Side-chain replacements in a nanobody against a Fusarium DOMON domain-containing protein

The target is a DOMON domain-containing protein from Fusarium: MTTKTLNVRVSPPLIRQLNEQGFKLCFATGVQSSGRVNYNVIASTYNVAPNISIQWEDSYAIAGTMVTAATSMVDINLGQTYTLPQDFTNGTVNNDPSAPQDGFRFFNEAGSAAAIIYKRINGQNAPIYISAMAPLPPGTEDITPLSRVAVWFQRDVETSVMVSELHGASREMEMSWMTEANLEYTGSGVWVQS

Starting nanobody, numbered sequentially rather than by an antibody scheme: EVQLVESGGGVVQPGGSLRLSCAASGFKDSLGRMSWVRQAPGKGPEWVSSIIGNEGETLYADSVKGRFTISRDNSKNTLYLQMNSLRPEDTALYYCARDIIGKDGEFKPVSSQGTLVTVSS

Folding the sequences together gives this model.
């Protein structure tokens, strides 16, 4: 199991300014579904500090949700299918040759429902994706988590909030070919990789 | 503590209009998804509409597109659903919901108790 690390440094003059204005560092990871890459959940947030370390593993869980309720999360591996039964009880995970080799299949037998994908970030399962803005009819959704991540600062934000798209000041990092990256925020939307 | 309180339900004739409101308190983030859900007698919950983000991407179930409009006033933390051209099949308990995931990572949505909309002659 590969552990990946993003280290974020914030220039000392900015730390007080960002904290006084109520900013937090936000982290999201990219998830592909229906040919589109999504960053639709703020997976974790951090108080602004001189050094912030974000660590994740390729360890996933999945649940089903109908806006007001969710099933318990269950572990899922790439190439497996999660089936959400018609009666909205806890779903099951099985190997499935028709599931994507680099992702998961969500098989919805319930009514209007969506998948929640969780990833292990800093030792905790954090949601990284909630499928489709509209709950899906019964059917399938194939979901591929990417090794692409984004960070940005945002005011008055809570962890695990769904968003429609990344904000323009975000910094994306492609982590497919590396296990550690170092970024510094120097202000005015500028990020420097070191 | 997050609380959602809805209002605006009632009895209306087919073809009529109603506007539902959902007042929110206990959170400061205006960017999260808020939704309207309805439940007809003897049926399961049905998602109606959602609004996401500060400027509000809107989404609708096919059964209400063109007739219902979701909106949000972030200065008042209030969600609205304007329902026009109402039909008898729109009769249901309507409630609003907000996606919240707790510190333990479990999905813990918050919803209101609901306001009854009855569309009948």

However believable they look, all structures and binding effects here are computed, not measured.

1. Arg33→Asp/Pro109→Tyr is expected to reduce affinity sharply relative to the starting nanobody, our first reference. In CDR1, Arg33 hydrogen-bonds to the backbone of target Met133 and lies against Met162, while Pro109 in CDR3 rests on target Val67 and Thr68. The variant has no reliable pose, but aspartate is probably too short to replace arginine and lacks its hydrogen-bond donors.

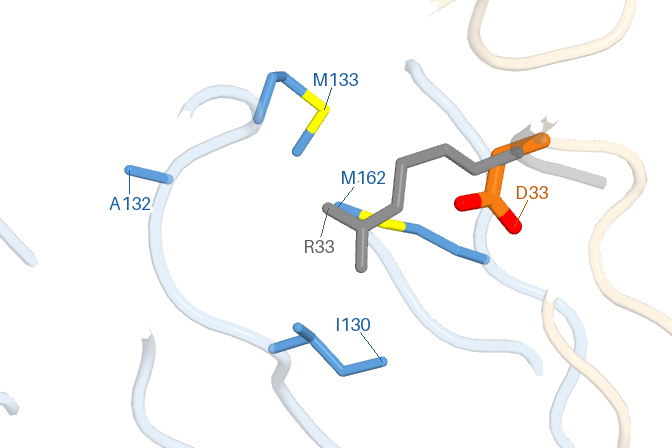
Arg33→Asp overlaid on the reference pose, with the old side chain gray, the new one orange, and target Ile130, Ala132, Met133 and Met162 blue. In every panel, a dashed line is a polar contact in that particular model; the text follows the consensus of the predictions, so the two can differ.

2. With Ile52→His/Lys103→Ala, reduced affinity is expected. Ile52 in CDR2 sits against target Met133, Met162 and Ser164, whereas Lys103 in CDR3 has no steady partner. The new complex cannot be placed confidently; a polar ring may suit those methionines poorly.

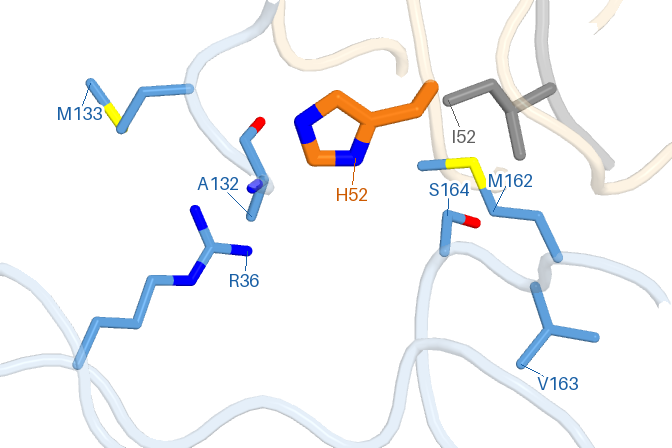
Ile52→His near target Met133, Met162 and Ser164.

3. Lys103→Glu/Phe107→Tyr leaves predicted affinity essentially unchanged, so the reference stays. In CDR3, Tyr107 keeps phenylalanine's contacts with target Ala70 and Ile116 and adds Thr65, while binder position 103 remains unengaged. Binder Glu55 also comes near target Glu165, a repulsion that might offset any gain.

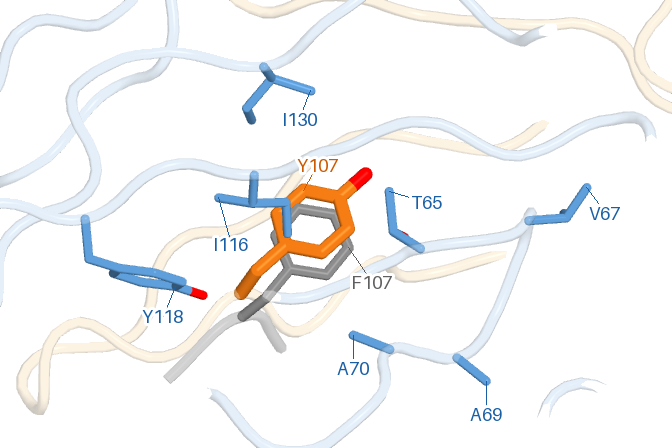
Phe107→Tyr with target Thr65, Ala70 and Ile116.

4. For Ile52→Asp/Ile101→Thr, the expectation is a large reduction in affinity. In the reference, Ile52 meets the target's methionines and Ile101, in CDR3, leans on target Pro127 and Ser160. No dependable pose emerges, though making both side chains polar plausibly sacrifices hydrophobic packing.

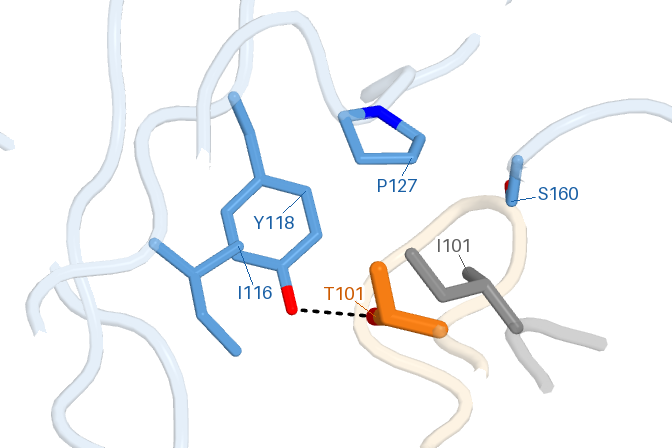
Ile101→Thr beside target Ile116, Tyr118, Pro127 and Ser160.

5. Leu31→Phe/Arg33→Ser/Glu57→Asp is expected to reduce affinity greatly. Originally, Leu31 in CDR1 contacts target Gln154, and Glu57 in CDR2 only grazes target Ser164. Serine probably cannot match Arg33's reach, but with simultaneous replacements and an uncertain pose, the cause stays open.

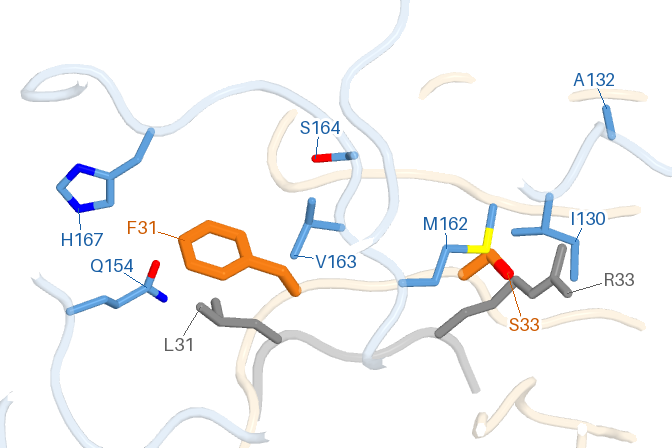
Leu31→Phe/Arg33→Ser with target Ala132, Gln154 and Met162.

6. After Ser35→Asn/Pro109→Arg, expected affinity is much reduced. Ser35, on the strand following CDR1, brushes target Val67, which binder Pro109 also covers. The variant's placement is unresolved; larger polar groups may fit badly around this valine.

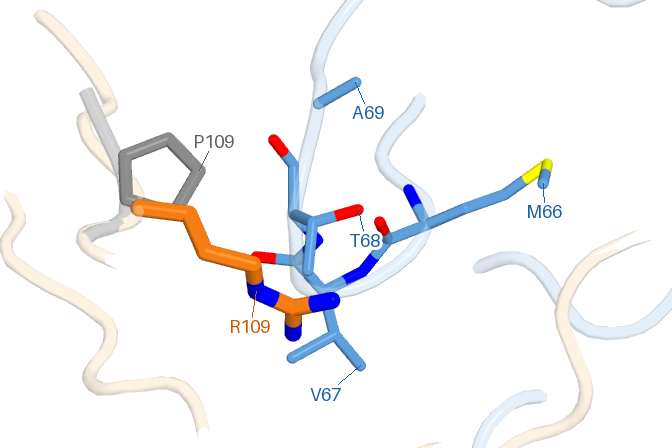
Pro109→Arg laid onto the reference pose, by target Met66, Val67, Thr68 and Ala69.

7. Combining Leu31→Ser/Arg33→Lys/Phe107→Tyr is expected to reduce affinity, and gives no trustworthy pose. Since Tyr107 is tolerated in step 3, suspicion falls on CDR1. Serine offers target Gln154 less surface, and lysine may not reproduce arginine's bond to the target backbone.

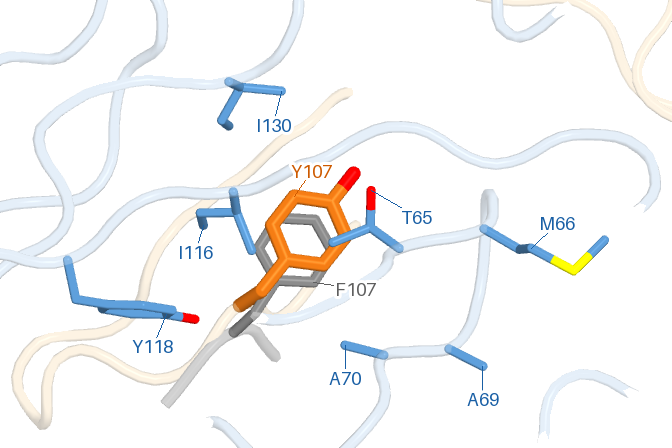
Phe107→Tyr among target Thr65, Ala70, Ile116 and Tyr118.

8. Asp29→Glu/Ile52→Phe brings an expected reduction in affinity. Asp29 in CDR1 merely skims the target loop around Glu158, so the packed binder position 52 is the likelier cause. Shape may matter there as well as hydrophobicity, although the new geometry is too uncertain to tell.

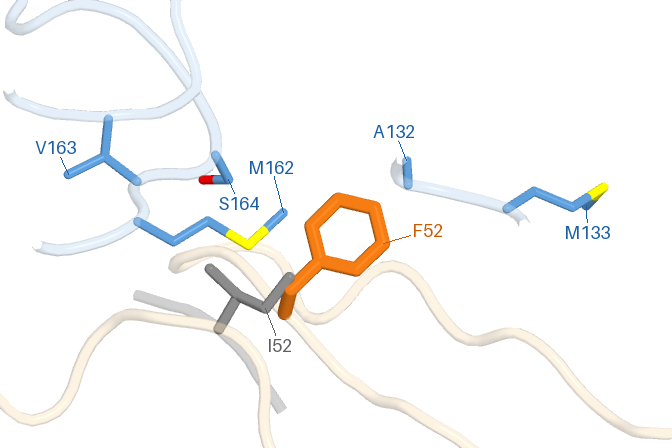
Ile52→Phe next to target Met133, Met162 and Ser164.

9. Arg98→Phe/Phe107→Ser/Pro109→Arg, all in CDR3, is expected to reduce affinity severely. Arg98 hardly reaches target Val161, but the other two cover target Ala70, Ile116, Val67 and Thr68. Losing that nonpolar cover could explain why no convincing pose is found.

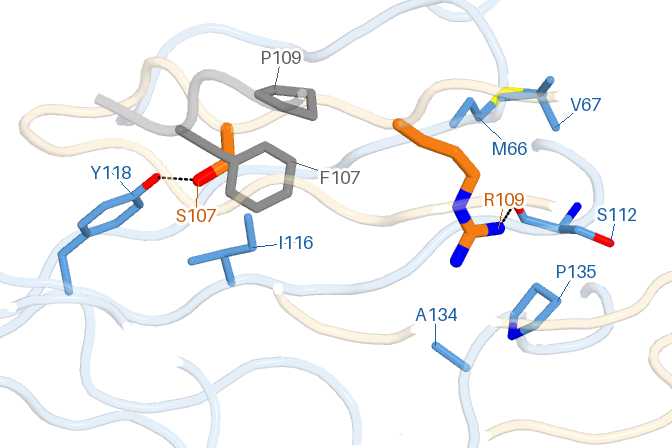
Phe107→Ser/Pro109→Arg with target Val67, Ile116 and Tyr118.

10. Ile100→Gly/Phe107→Tyr is expected to enhance affinity and becomes the reference. Tyr107 retains target Ala70 and Ile116, adds Thr65 and Ile130, and hydrogen-bonds through its backbone to target Tyr118. Binder Lys28 gains a backbone hydrogen bond to target Glu158, and binder Trp47 takes over from Leu59 against target Met133. Neither residue at binder position 100 makes steady contact, but given the neutral step 3, glycine may help by letting CDR3 settle differently.

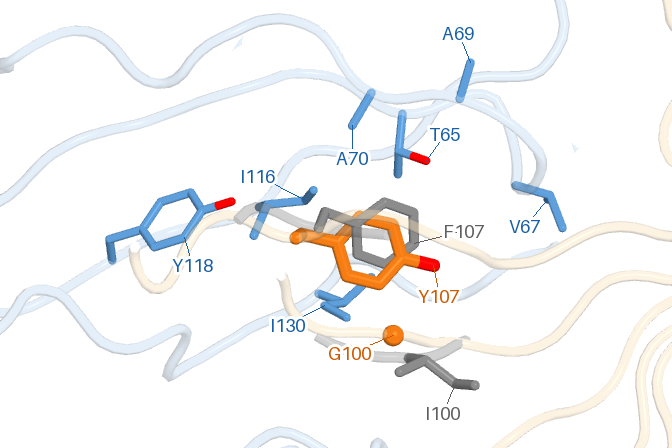
Ile100→Gly/Phe107→Tyr with target Thr65, Ala70, Ile116, Tyr118 and Ile130.

11. Adding Lys28→Thr/Gly102→Phe/Gly105→Asn is expected to enhance affinity, and all three carry forward into the new reference. Where Gly102 has no stable contact, Phe102 lies against target Ile116, Tyr118, Pro127 and Ser160, pairing backbones with that serine. Asn105 turns glancing contacts into a hydrogen bond with target Gln124 and packing along Asn125 to Pro127. Thr28 still touches target Glu158 but loses the hydrogen bond. Binder Gly100 now pairs backbones with target Met162, binder Arg33 bonds to the backbone of target Ser131, and binder Ile101 leaves target Pro127 and Ser160. Filling a largely hydrophobic patch with a ring is an attractive explanation, though no replacement is isolated.

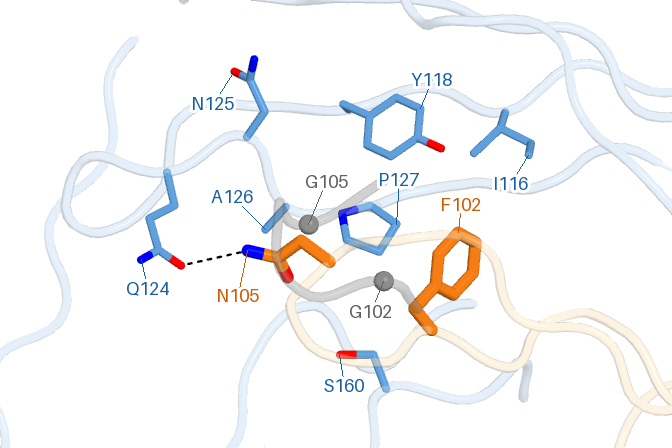
Gly102→Phe/Gly105→Asn with target Ile116, Tyr118, Gln124, Pro127 and Ser160.

12. With Ile52→Tyr/Ile101→Val/Lys103→Glu, expected affinity is reduced. Tyr52 keeps isoleucine's contacts with target Met162 and Ser164, but the shorter Val101 gives up packing against target Val161. Glu103 loses a faint touch on target Thr159, and binder Leu59 leaves target Ala132. These small losses may add up.

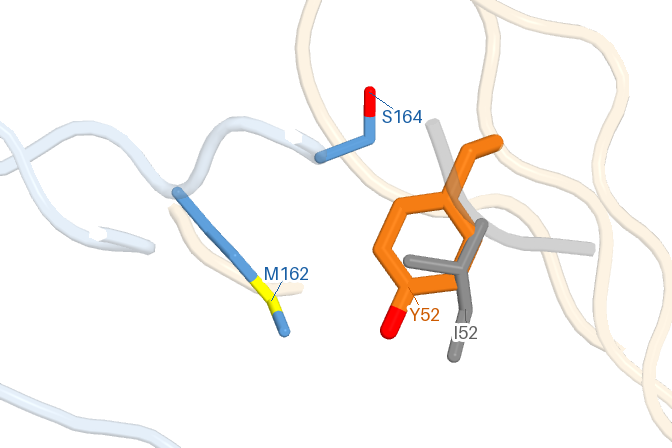
Ile52→Tyr beside target Met162 and Ser164.

13. Asp29→Phe/Arg33→Lys/Asn105→Gly is expected to reduce affinity. Phe29 finds no steady partner, Lys33 holds target Met162 but loses Ser131 and Met133, and Gly105 forfeits the bond to target Gln124 and the adjacent packing. A new salt bridge from binder Arg98 to target Glu158 apparently cannot compensate.

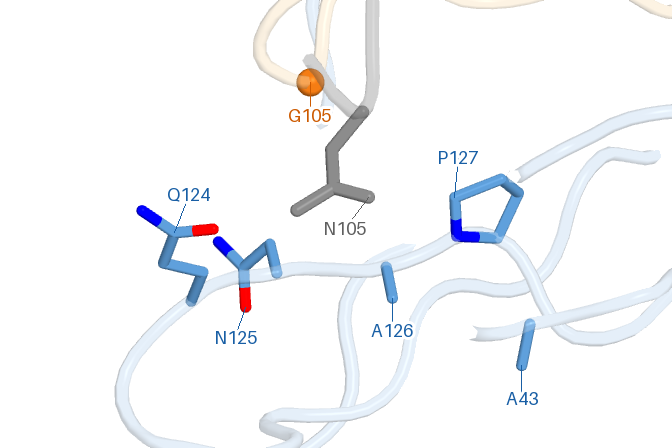
Asn105→Gly along target Gln124, Asn125, Ala126 and Pro127.

14. From Glu55→Asp/Glu57→Lys/Ile101→Val, a reduction in affinity is expected. In CDR2, Asp55 gains a hydrogen bond to target Ser164 and Lys57 settles against it, but the charge conflict with target Glu165 persists. Val101 only grazes target Val161, and binder Leu59 loses target Ala132. These mixed changes do not clearly explain the result.

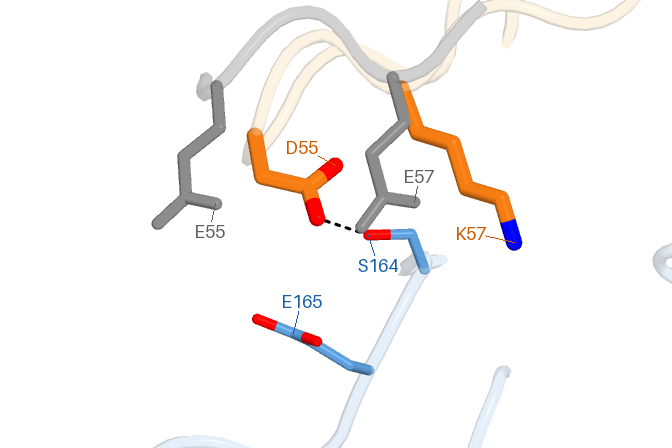
Glu55→Asp/Glu57→Lys by target Ser164 and Glu165, with the old binder laid onto the new pose.

15. Arg33→Ile/Asp99→Ser/Phe102→His is expected to reduce affinity drastically. In the reference, binder Asp99 rests against target Val67 and Phe102 fills the patch around target Ile116. The variant has no credible pose, but isoleucine cannot supply arginine's side-chain hydrogen bond, and histidine may be too polar for that patch.

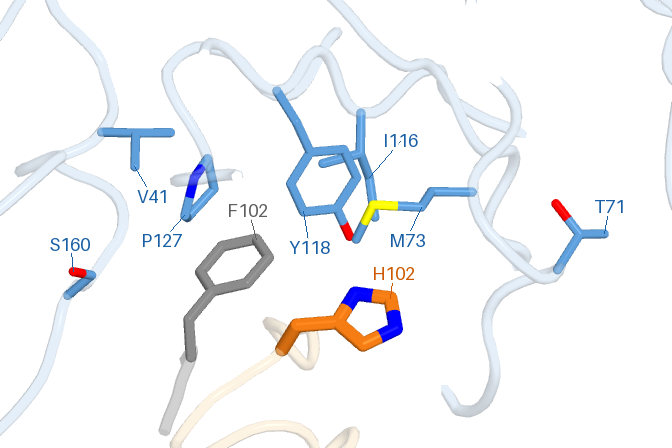
Phe102→His superimposed on the reference pose, with target Ile116, Tyr118, Pro127 and Ser160.

16. With Arg33→Phe/Glu55→Lys/Arg98→Tyr, strongly reduced affinity is expected. Lys55 could in principle relieve the repulsion from target Glu165, and binder Arg98 has no steady contact to lose. That points tentatively to Arg33 and its bond to target Ser131, with no reliable pose to confirm it.

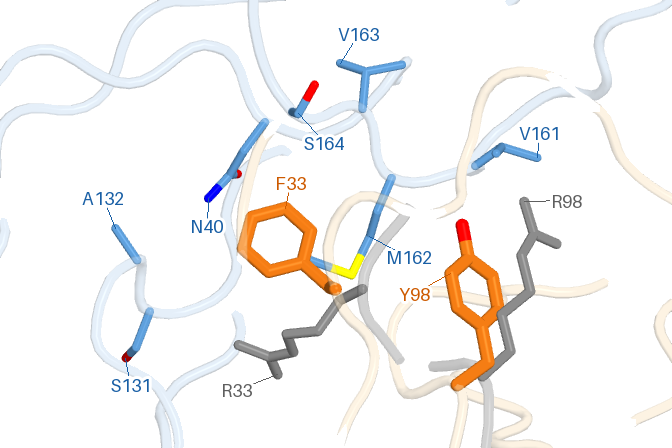
Arg33→Phe/Arg98→Tyr near target Ser131, Val161 and Met162.

17. Arg33→Lys/Ile101→Val is expected to reduce affinity. Lys33 loses the bond to target Ser131 and the packing on Met133 and Met162. Val101 slips off target Val161, and binder Trp47 off target Met133. Even conservative replacements seem costly here, perhaps because arginine's flat guanidinium and isoleucine's extra carbon both contribute.

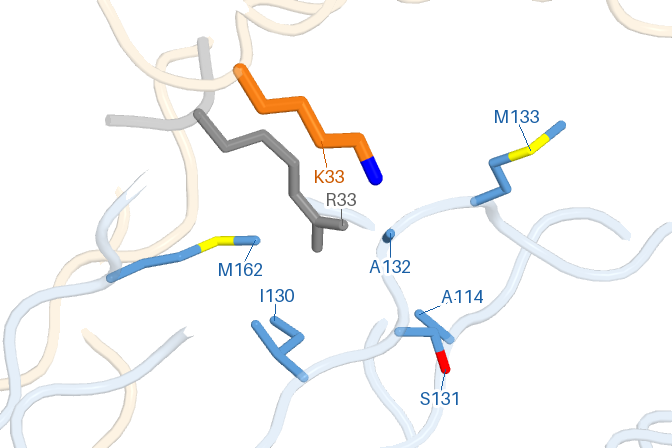
Arg33→Lys with target Ser131, Ala132, Met133 and Met162.

The best design overall comes from step 11 and carries Lys28→Thr/Ile100→Gly/Gly102→Phe/Gly105→Asn/Phe107→Tyr. Together these are expected to enhance affinity greatly over the start, with moderate confidence in the modelled interface.

Final sequence: EVQLVESGGGVVQPGGSLRLSCAASGFTDSLGRMSWVRQAPGKGPEWVSSIIGNEGETLYADSVKGRFTISRDNSKNTLYLQMNSLRPEDTALYYCARDGIFKDNEYKPVSSQGTLVTVSS

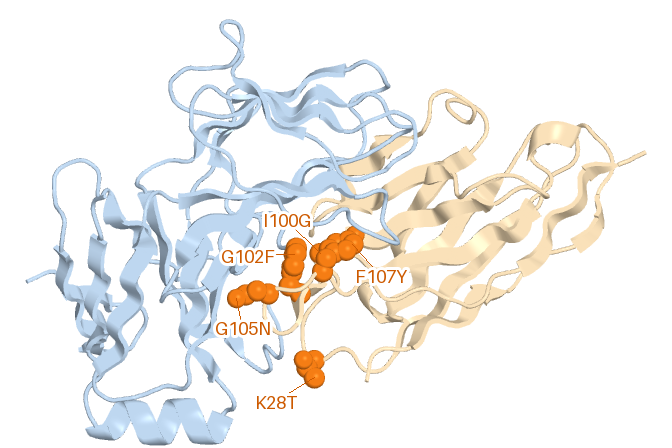
The final complex, with the target pale blue, the binder pale orange and side chains that differ from the start as orange spheres.

The predictions favor a CDR3 with aromatic rings near target Ile116: Phe102 toward target Tyr118 and Pro127, and Tyr107, which ends up hydrogen-bonded to target Thr65 and the Val67 backbone. Around these, they favor a flexible Gly100, Ile101 against target Val161, and a polar Asn105 for target Gln124. Elsewhere on the binder, they favor keeping Arg33 for its bond to the target backbone, aliphatic Ile52 beside target Met162, and compact Pro109 on target Thr68.

Designs fare worse when they replace Arg33, even with lysine, shorten Ile101, put polar or aromatic residues at binder position 52, or add bulk at 109. Every step combines replacements, so these single-position preferences remain inferences.